Fitting a small helical binder to an ArsR family regulator

The site on this bacterial ArsR family transcriptional regulator poses a mixed chemical problem. Its helices and loops present oily side chains with acidic and basic ones close by, so a binder has to cover a greasy surface without stranding the charges around it.

The target sequence is: MNQQNLSDPEDETPGDQDDILITGDEDIDRAARSLKAMSHPLRLKILCTLGSSEVSVQEIVEHVGTSQSNISQHLAILRDKGILSARKDANRVYYRVGDPRTLRLIGMMREVFCTM

The starting design, an 86-residue minibinder, is: SPDESDEEVAALWPFLAPRLIRRLRRRGTRTAQRLARVLERIDRRGTPDDKLRAIVVALAFLRNMRDGRDIRRAVRAVNRFARLFR

In silico complex, binder last:
């Protein structure tokens, strides 16, 4: 269908299966509130490291490259805001993104900041 | 609401906005160029909430262009947003 040309730039709507539809101010506002809740360079790096995976605190520290104390403070902020869930297993604490809408927003941001 | 995160938005914006503008300009379409100019105006005189909304709109547009999906909806969303910043 996308046969290159300049003939039909208008409506190619694939339907309603879009991962995220930014069709109204309410959708934009909801996504903006989620983004605001995770607005800090270190919190964004943590979220990029996590992606859709469950990751130990040690692995996050190794990837991000700041102190464990600093990382733990930001993880606590993200958990308290409901963005992350924590699971304890033996001597390790693991985190994952617990909110599906936040996962979609992170997916949207990956090209912009995680691949830098 | 009294928002202590305005400082955090101020830190986020210089990180994300140049990258978003670069990607929009690389797309080269009329709509992408319009949105890049809107981001530049918001950089100079936008509120923190304007900046958050702009990031969301730009991310959504770029993803739809990458995926080749919902082009008309993406263009309409950008044009609606851009009218707020003429």
């Amino acid at each position: 269908m996308n046969q290159q040309n300049l003939s039909d730039p208008e409506d190619e709507t694939p339907g309603d299966q879009d991962d995220i539809l930014i069709t109204g101010d309410e959708d934009i506002d909801r996504a903006a509130r989620s983004l605001k809740a995770m607005s800090h360079p270190l919190r964004l790096k943590i979220l990029c490291t996590l992606g859709s995976s469950e990751v130990s605190v040690q692995e996050i520290v190794e990837h991000v490259g700041t102190s464990q104390s600093n990382i733990s403070q930001h993880l606590a902020i993200l958990r308290d805001k409901g963005i992350l869930s924590a699971r304890k297993d033996a001597n390790r604490v693991y985190y994952r993104v617990g909110d599906p809408r936040t996962l979609r927003l992170i997916g949207m941001m990956r090209e912009v900041f995680c691949t830098m | 609401s009294p928002d202590e995160s305005d400082e955090e938005v101020a830190a986020l914006w210089p990180f994300l906005a140049p990258r978003l503008i670069r990607r929009l300009r690389r797309r080269g379409t009329r709509t992408a160029q319009r949105l890049a100019r809107v981001l530049e105006r918001i950089d100079r005189r936008g509120t923190p909430d304007d900046k958050l909304r702009a990031i969301v709109v730009a991310l959504a547009f770029l993803r739809n262009m990458r995926d080749g999906r919902d082009i008309r909806r993406a263009v309409r969303a950008v044009n609606r947003f851009a009218r707020l910043f003429r």

Nothing here has been measured at the bench: the structures and all effects on binding come from a computer model.

The binder initially docks mainly through its first and third helices, meeting target residues such as I28, L35, V112 and F113 and forming salt bridges nearby. Each variant edits the binder and is compared with the template, the best design up to that point.

True or false: V9M strengthens predicted binding. False; it gets weaker. In the first helix, valine only grazes the target's K36 and S39. The longer methionine reaches target L35 and S39, but the binder shifts and its L52 loses touch with target A32. The added reach seems to disturb the existing fit, so valine stays.

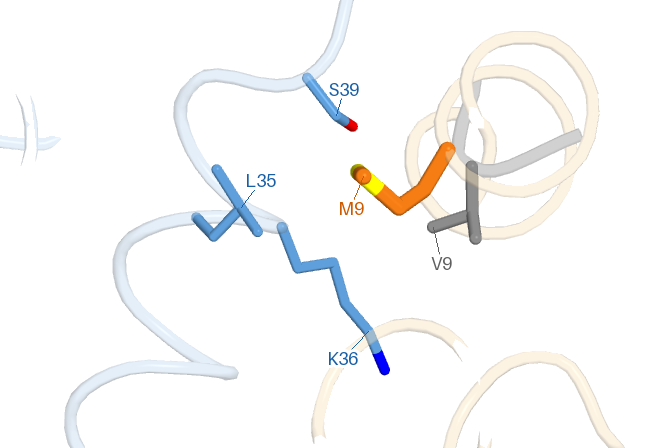
V9M beside target L35, K36 and S39, with the old side chain in gray, the new one in orange and target residues in blue. Only one of the repeated predictions is pictured each time, with dashes for its possible hydrogen bonds; only those that persist from model to model count as bonds in the text.

Is predicted binding worse or better with D67H? Neither; it is about the same. This third-helix position makes no lasting contact with the target as aspartate or histidine, which probably explains why removing its charge matters little. The template is unchanged.

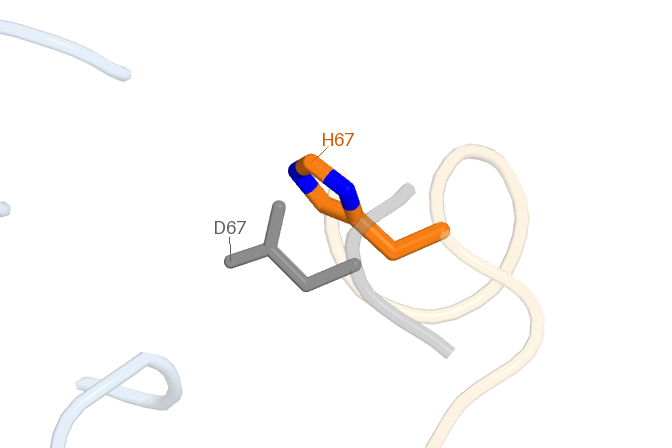
D67H, with no target residue near enough to draw.

Would you keep the variant combining L12A, R53Q and R63N, or drop it? Drop it; predicted binding suffers badly, and the model cannot place the binder reliably. In the template, L12 nestles against target L35, S39 and L44, R53 touches target I28 and pairs with D29, and R63 lies against target M108. The edits shrink a hydrophobic side chain and remove two positive charges together, so none can be blamed individually.

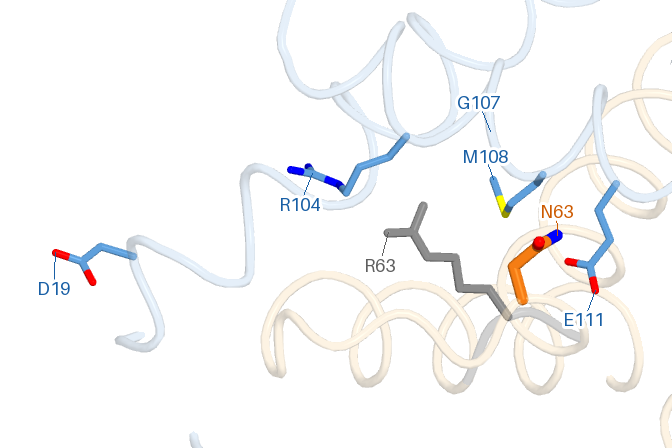
R63N near target D19, R104, G107, M108 and E111.

True or false: L12F alone improves predicted binding. False; it is essentially unchanged. Phenylalanine keeps the first helix in contact with target L35 and S39 while exchanging L44 for M109. One hydrophobic partner replaces another in what looks like an even trade, and the template retains leucine.

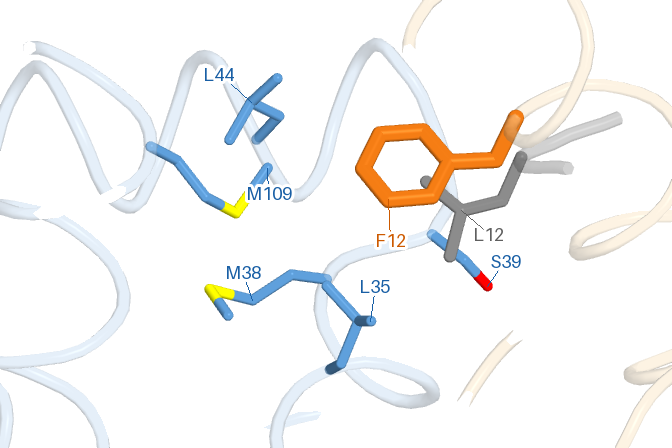
L12F among target L35, M38, S39, L44 and M109.

Does L52I make modelled binding worse or better? Worse. Both isomers touch target A32, L35 and K36 from the third helix, so the contacts do not explain the loss. Isoleucine branches closer to the backbone and may fit the space less comfortably. Leucine stays.

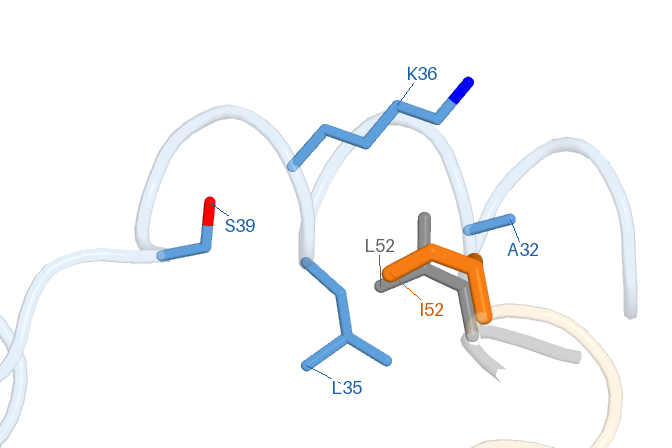
L52I beside target A32, L35, K36 and S39.

Keep or drop R53E? Drop it; predicted binding is far worse, with no dependable docking arrangement. Arginine lays its long chain against target I28 and forms a salt bridge with D29. Glutamate would face that aspartate with another negative charge, plausibly turning attraction into repulsion.

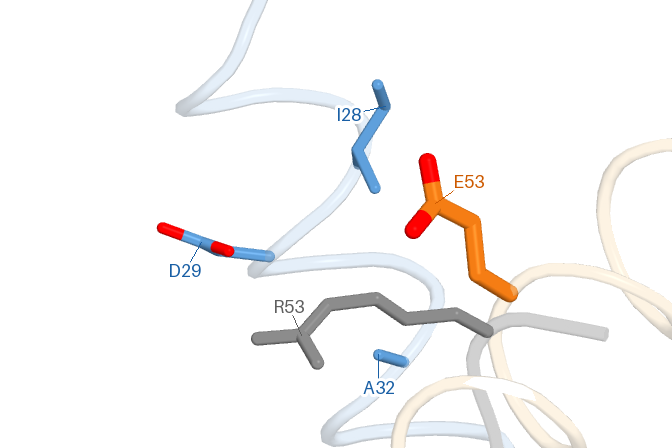
R53E near target I28, D29 and A32.

True or false: L16A strengthens predicted binding. True, it improves. The small alanine in the first helix still touches target F113, as leucine did. Meanwhile, binder I55 gains contact with F113 and binder D70 with target L21, although binder R19 loses target M116. Less bulk may let the surrounding helices settle around the aromatic ring. This variant becomes the template.

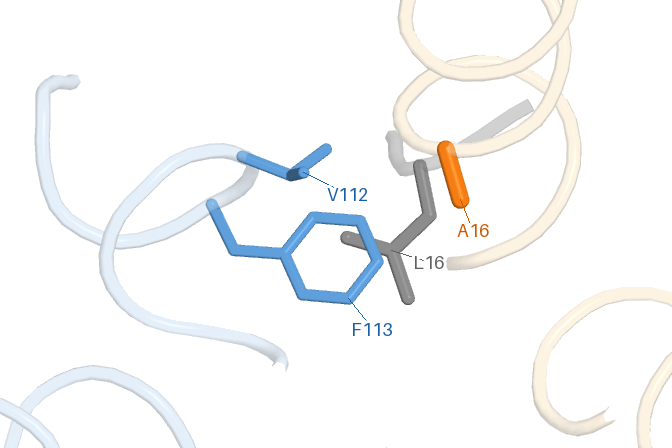
L16A beside target V112 and F113.

Is the prediction worse or better with L20H? Much worse, and the model finds no convincing placement for the binder. Leucine, further along the first helix, rests against target V112. A polar histidine ring is probably a poor partner for that purely hydrocarbon side chain, and the edit is discarded.

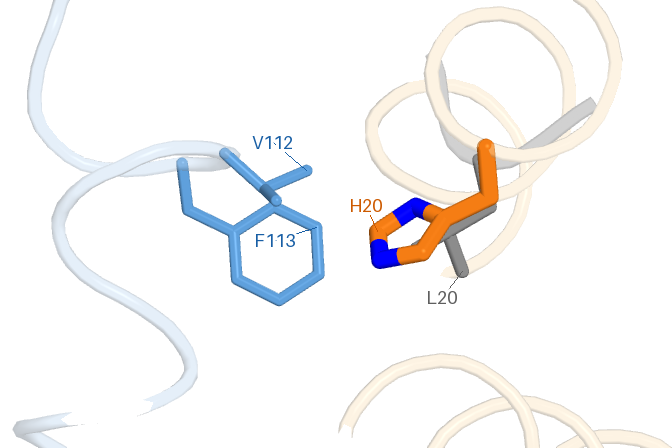
L20H near target V112 and F113, with the variant overlaid on the template's pose.

Would you keep L12F, R23Q and A60T together, or drop them? Keep them; predicted binding improves. The binder shifts, and position 12 trades target L35 for F113 while retaining S39. Glutamine at 23 gives up arginine's hydrogen bond to the backbone of target E111 and only brushes V112. Threonine at 60, in the third helix, touches target I22 as alanine did.

Elsewhere, binder F15 gains target L44, binder R19 moves from target V112 to F113, and binder G28 makes a backbone hydrogen bond with target L6. L12F alone was neutral in an earlier template, but that does not establish which edit helps here. All three enter the template.

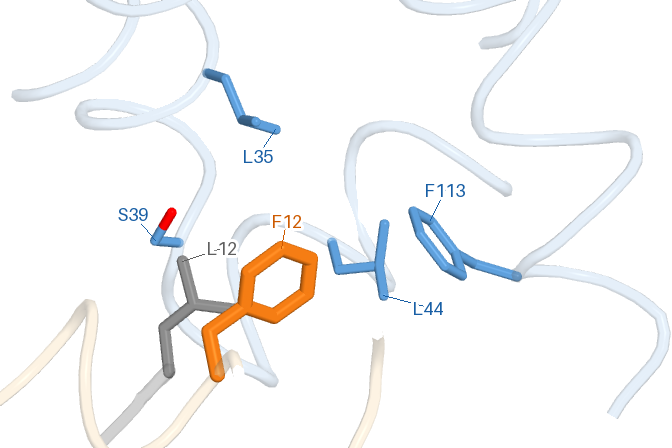
L12F among target L35, S39, L44 and F113.

True or false: R66T strengthens modelled binding. False; it weakens. Arginine in the third helix forms a salt bridge with target E111, whereas the short, neutral threonine finds no steady partner. The binder shifts, bringing its R63 against the like-charged R104 of the target and its F15 against target M116. Binder G28 and T29 lose their contacts with target L6 and D8. The missing charge pair is a likely cause, and arginine stays.

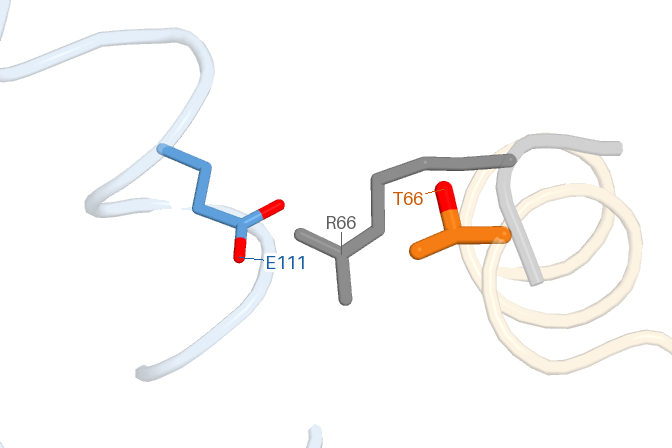
R66T near target E111.

Is predicted binding worse or better with D3A, E4L and A16L combined? Far worse, with no reliable model of the complex. Binder D3 and E4, at the start of the first helix, have no steady target contacts, while A16 touches target F113. Restoring leucine reverses an earlier gain and may crowd that ring, but losing two acids could also alter helix stability or long-range attraction. The causes cannot be separated, and the template stands.

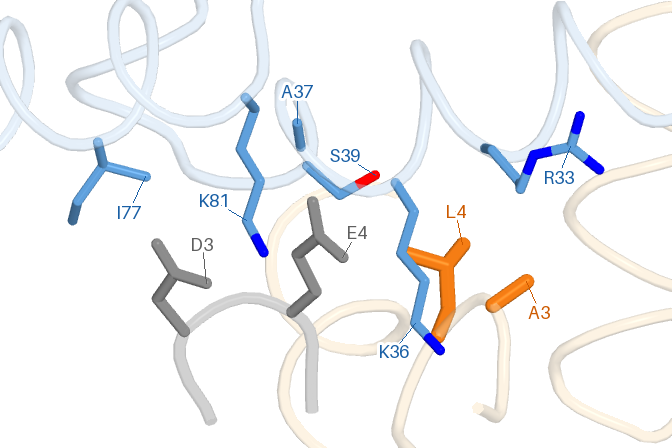
E4L and D3A with target R33, K36, A37, S39, I77 and K81, the variant overlaid on the template's pose.

Would you keep or drop R66L? Drop it; predicted binding falls sharply. Leucine only skims target E111 and cannot make arginine's salt bridge. The binder again shifts and loses its contacts with target L6 and D8. Both a polar and a greasy replacement do worse here, suggesting a need for positive charge, though the contacts do not show why leucine costs more.

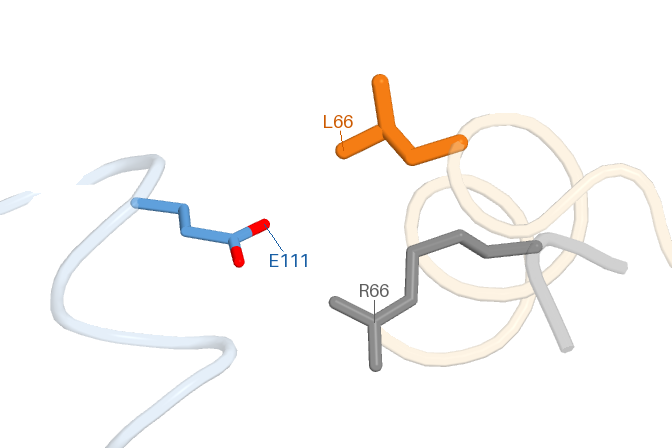
R66L beside target E111.

True or false: E4Q, I55Y and R72K together strengthen predicted binding. False; it becomes much weaker. Position 4 has no steady contact before or after. Isoleucine at 55, in the third helix, lies against target L35 and F113, while tyrosine makes only glancing contact with L35 and S39. In the fourth helix, lysine at 72 loses arginine's contact and backbone hydrogen bond with target D11.

The shifted binder gains some contacts with target L35, L44 and V112 but loses those with L6 and D8. Tyrosine may be too bulky, although its effect is not isolated. None of these edits is kept.

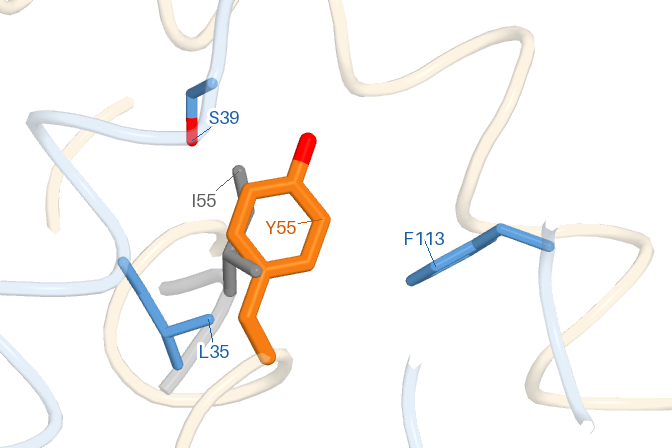
I55Y near target L35, S39 and F113.

Is modelled binding worse or better with Q23R? Better. Where glutamine only brushes target V112, the restored arginine lies against it and again donates a hydrogen bond to the backbone of target E111. Its length and polar tip appear to suit both jobs. The contacts of binder G28 and T29 with target L6 and D8 disappear here too, so they seem dispensable. This variant becomes the template.

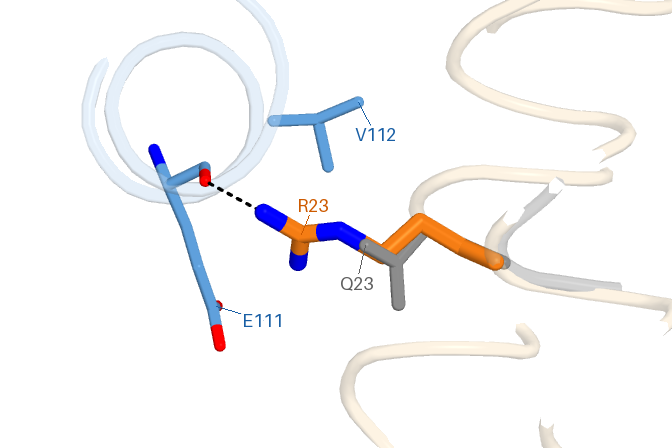
Q23R beside target E111 and V112.

Keep or drop L59V? Drop it; the predicted loss is large. From the third helix, leucine spans target M108, M109, V112 and F113, but the shorter valine reaches only M108. Binder R63 also loses a salt bridge with target E111, while binder F12 gains target L44. Valine probably leaves this hydrophobic hollow underfilled.

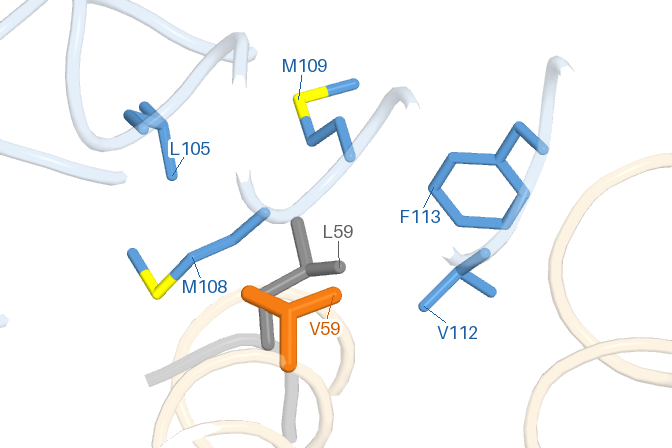
L59V among target L105, M108, M109, V112 and F113.

True or false: L52M strengthens predicted binding. False; it gets weaker. Methionine touches the same target residues as leucine, A32, L35 and K36, but the binder shifts. Target K36 gains binder V9 and a salt bridge with binder D49 while losing binder S5, and binder R63 parts from target E111. As with isoleucine, a different shape may fit less well despite having the same neighbors. Leucine stays.

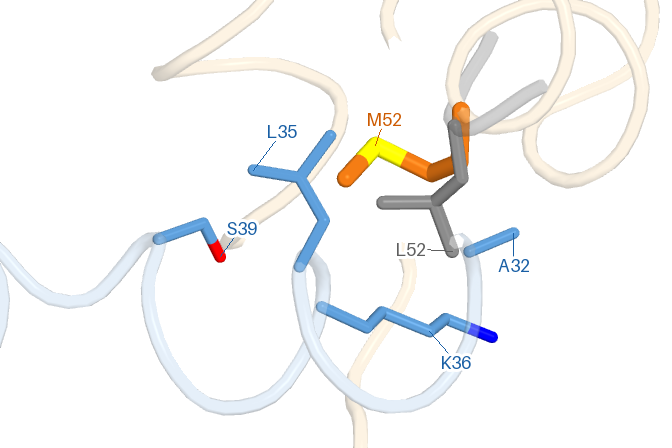
L52M beside target A32, L35, K36 and S39.

The best design overall is the Q23R variant, which differs from the start by L12F, L16A and A60T. It is predicted to bind far better than the starting design, and the model is confident about its interface.

Its sequence is: SPDESDEEVAAFWPFAAPRLIRRLRRRGTRTAQRLARVLERIDRRGTPDDKLRAIVVALTFLRNMRDGRDIRRAVRAVNRFARLFR

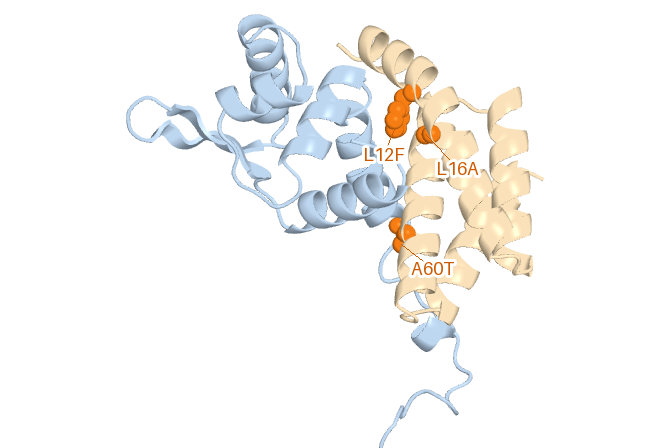
The final complex, with the target in pale blue, the binder in pale orange and side chains that differ from the start as orange spheres.

For this target, the predictions favor a closely fitted hydrophobic center. Binder L59 covers target M108, M109, V112 and F113, binder L20 meets V112 and F113, and binder L52 fits against target A32, L35 and K36. Leucine beats each substitute tried at these positions. A small alanine at binder position 16 is favored beside target F113, which binder F12, F15 and I55 also surround. The separate contributions of binder F12 and T60 remain uncertain.

Around that center, the predictions favor arginines: binder R53 for target D29, binder R66 for the side chain of target E111, and binder R23 for its backbone. They argue against an acid at binder position 53, a neutral residue at 66, histidine at 20, a shorter side chain at 59, and extra length at 9 or 16.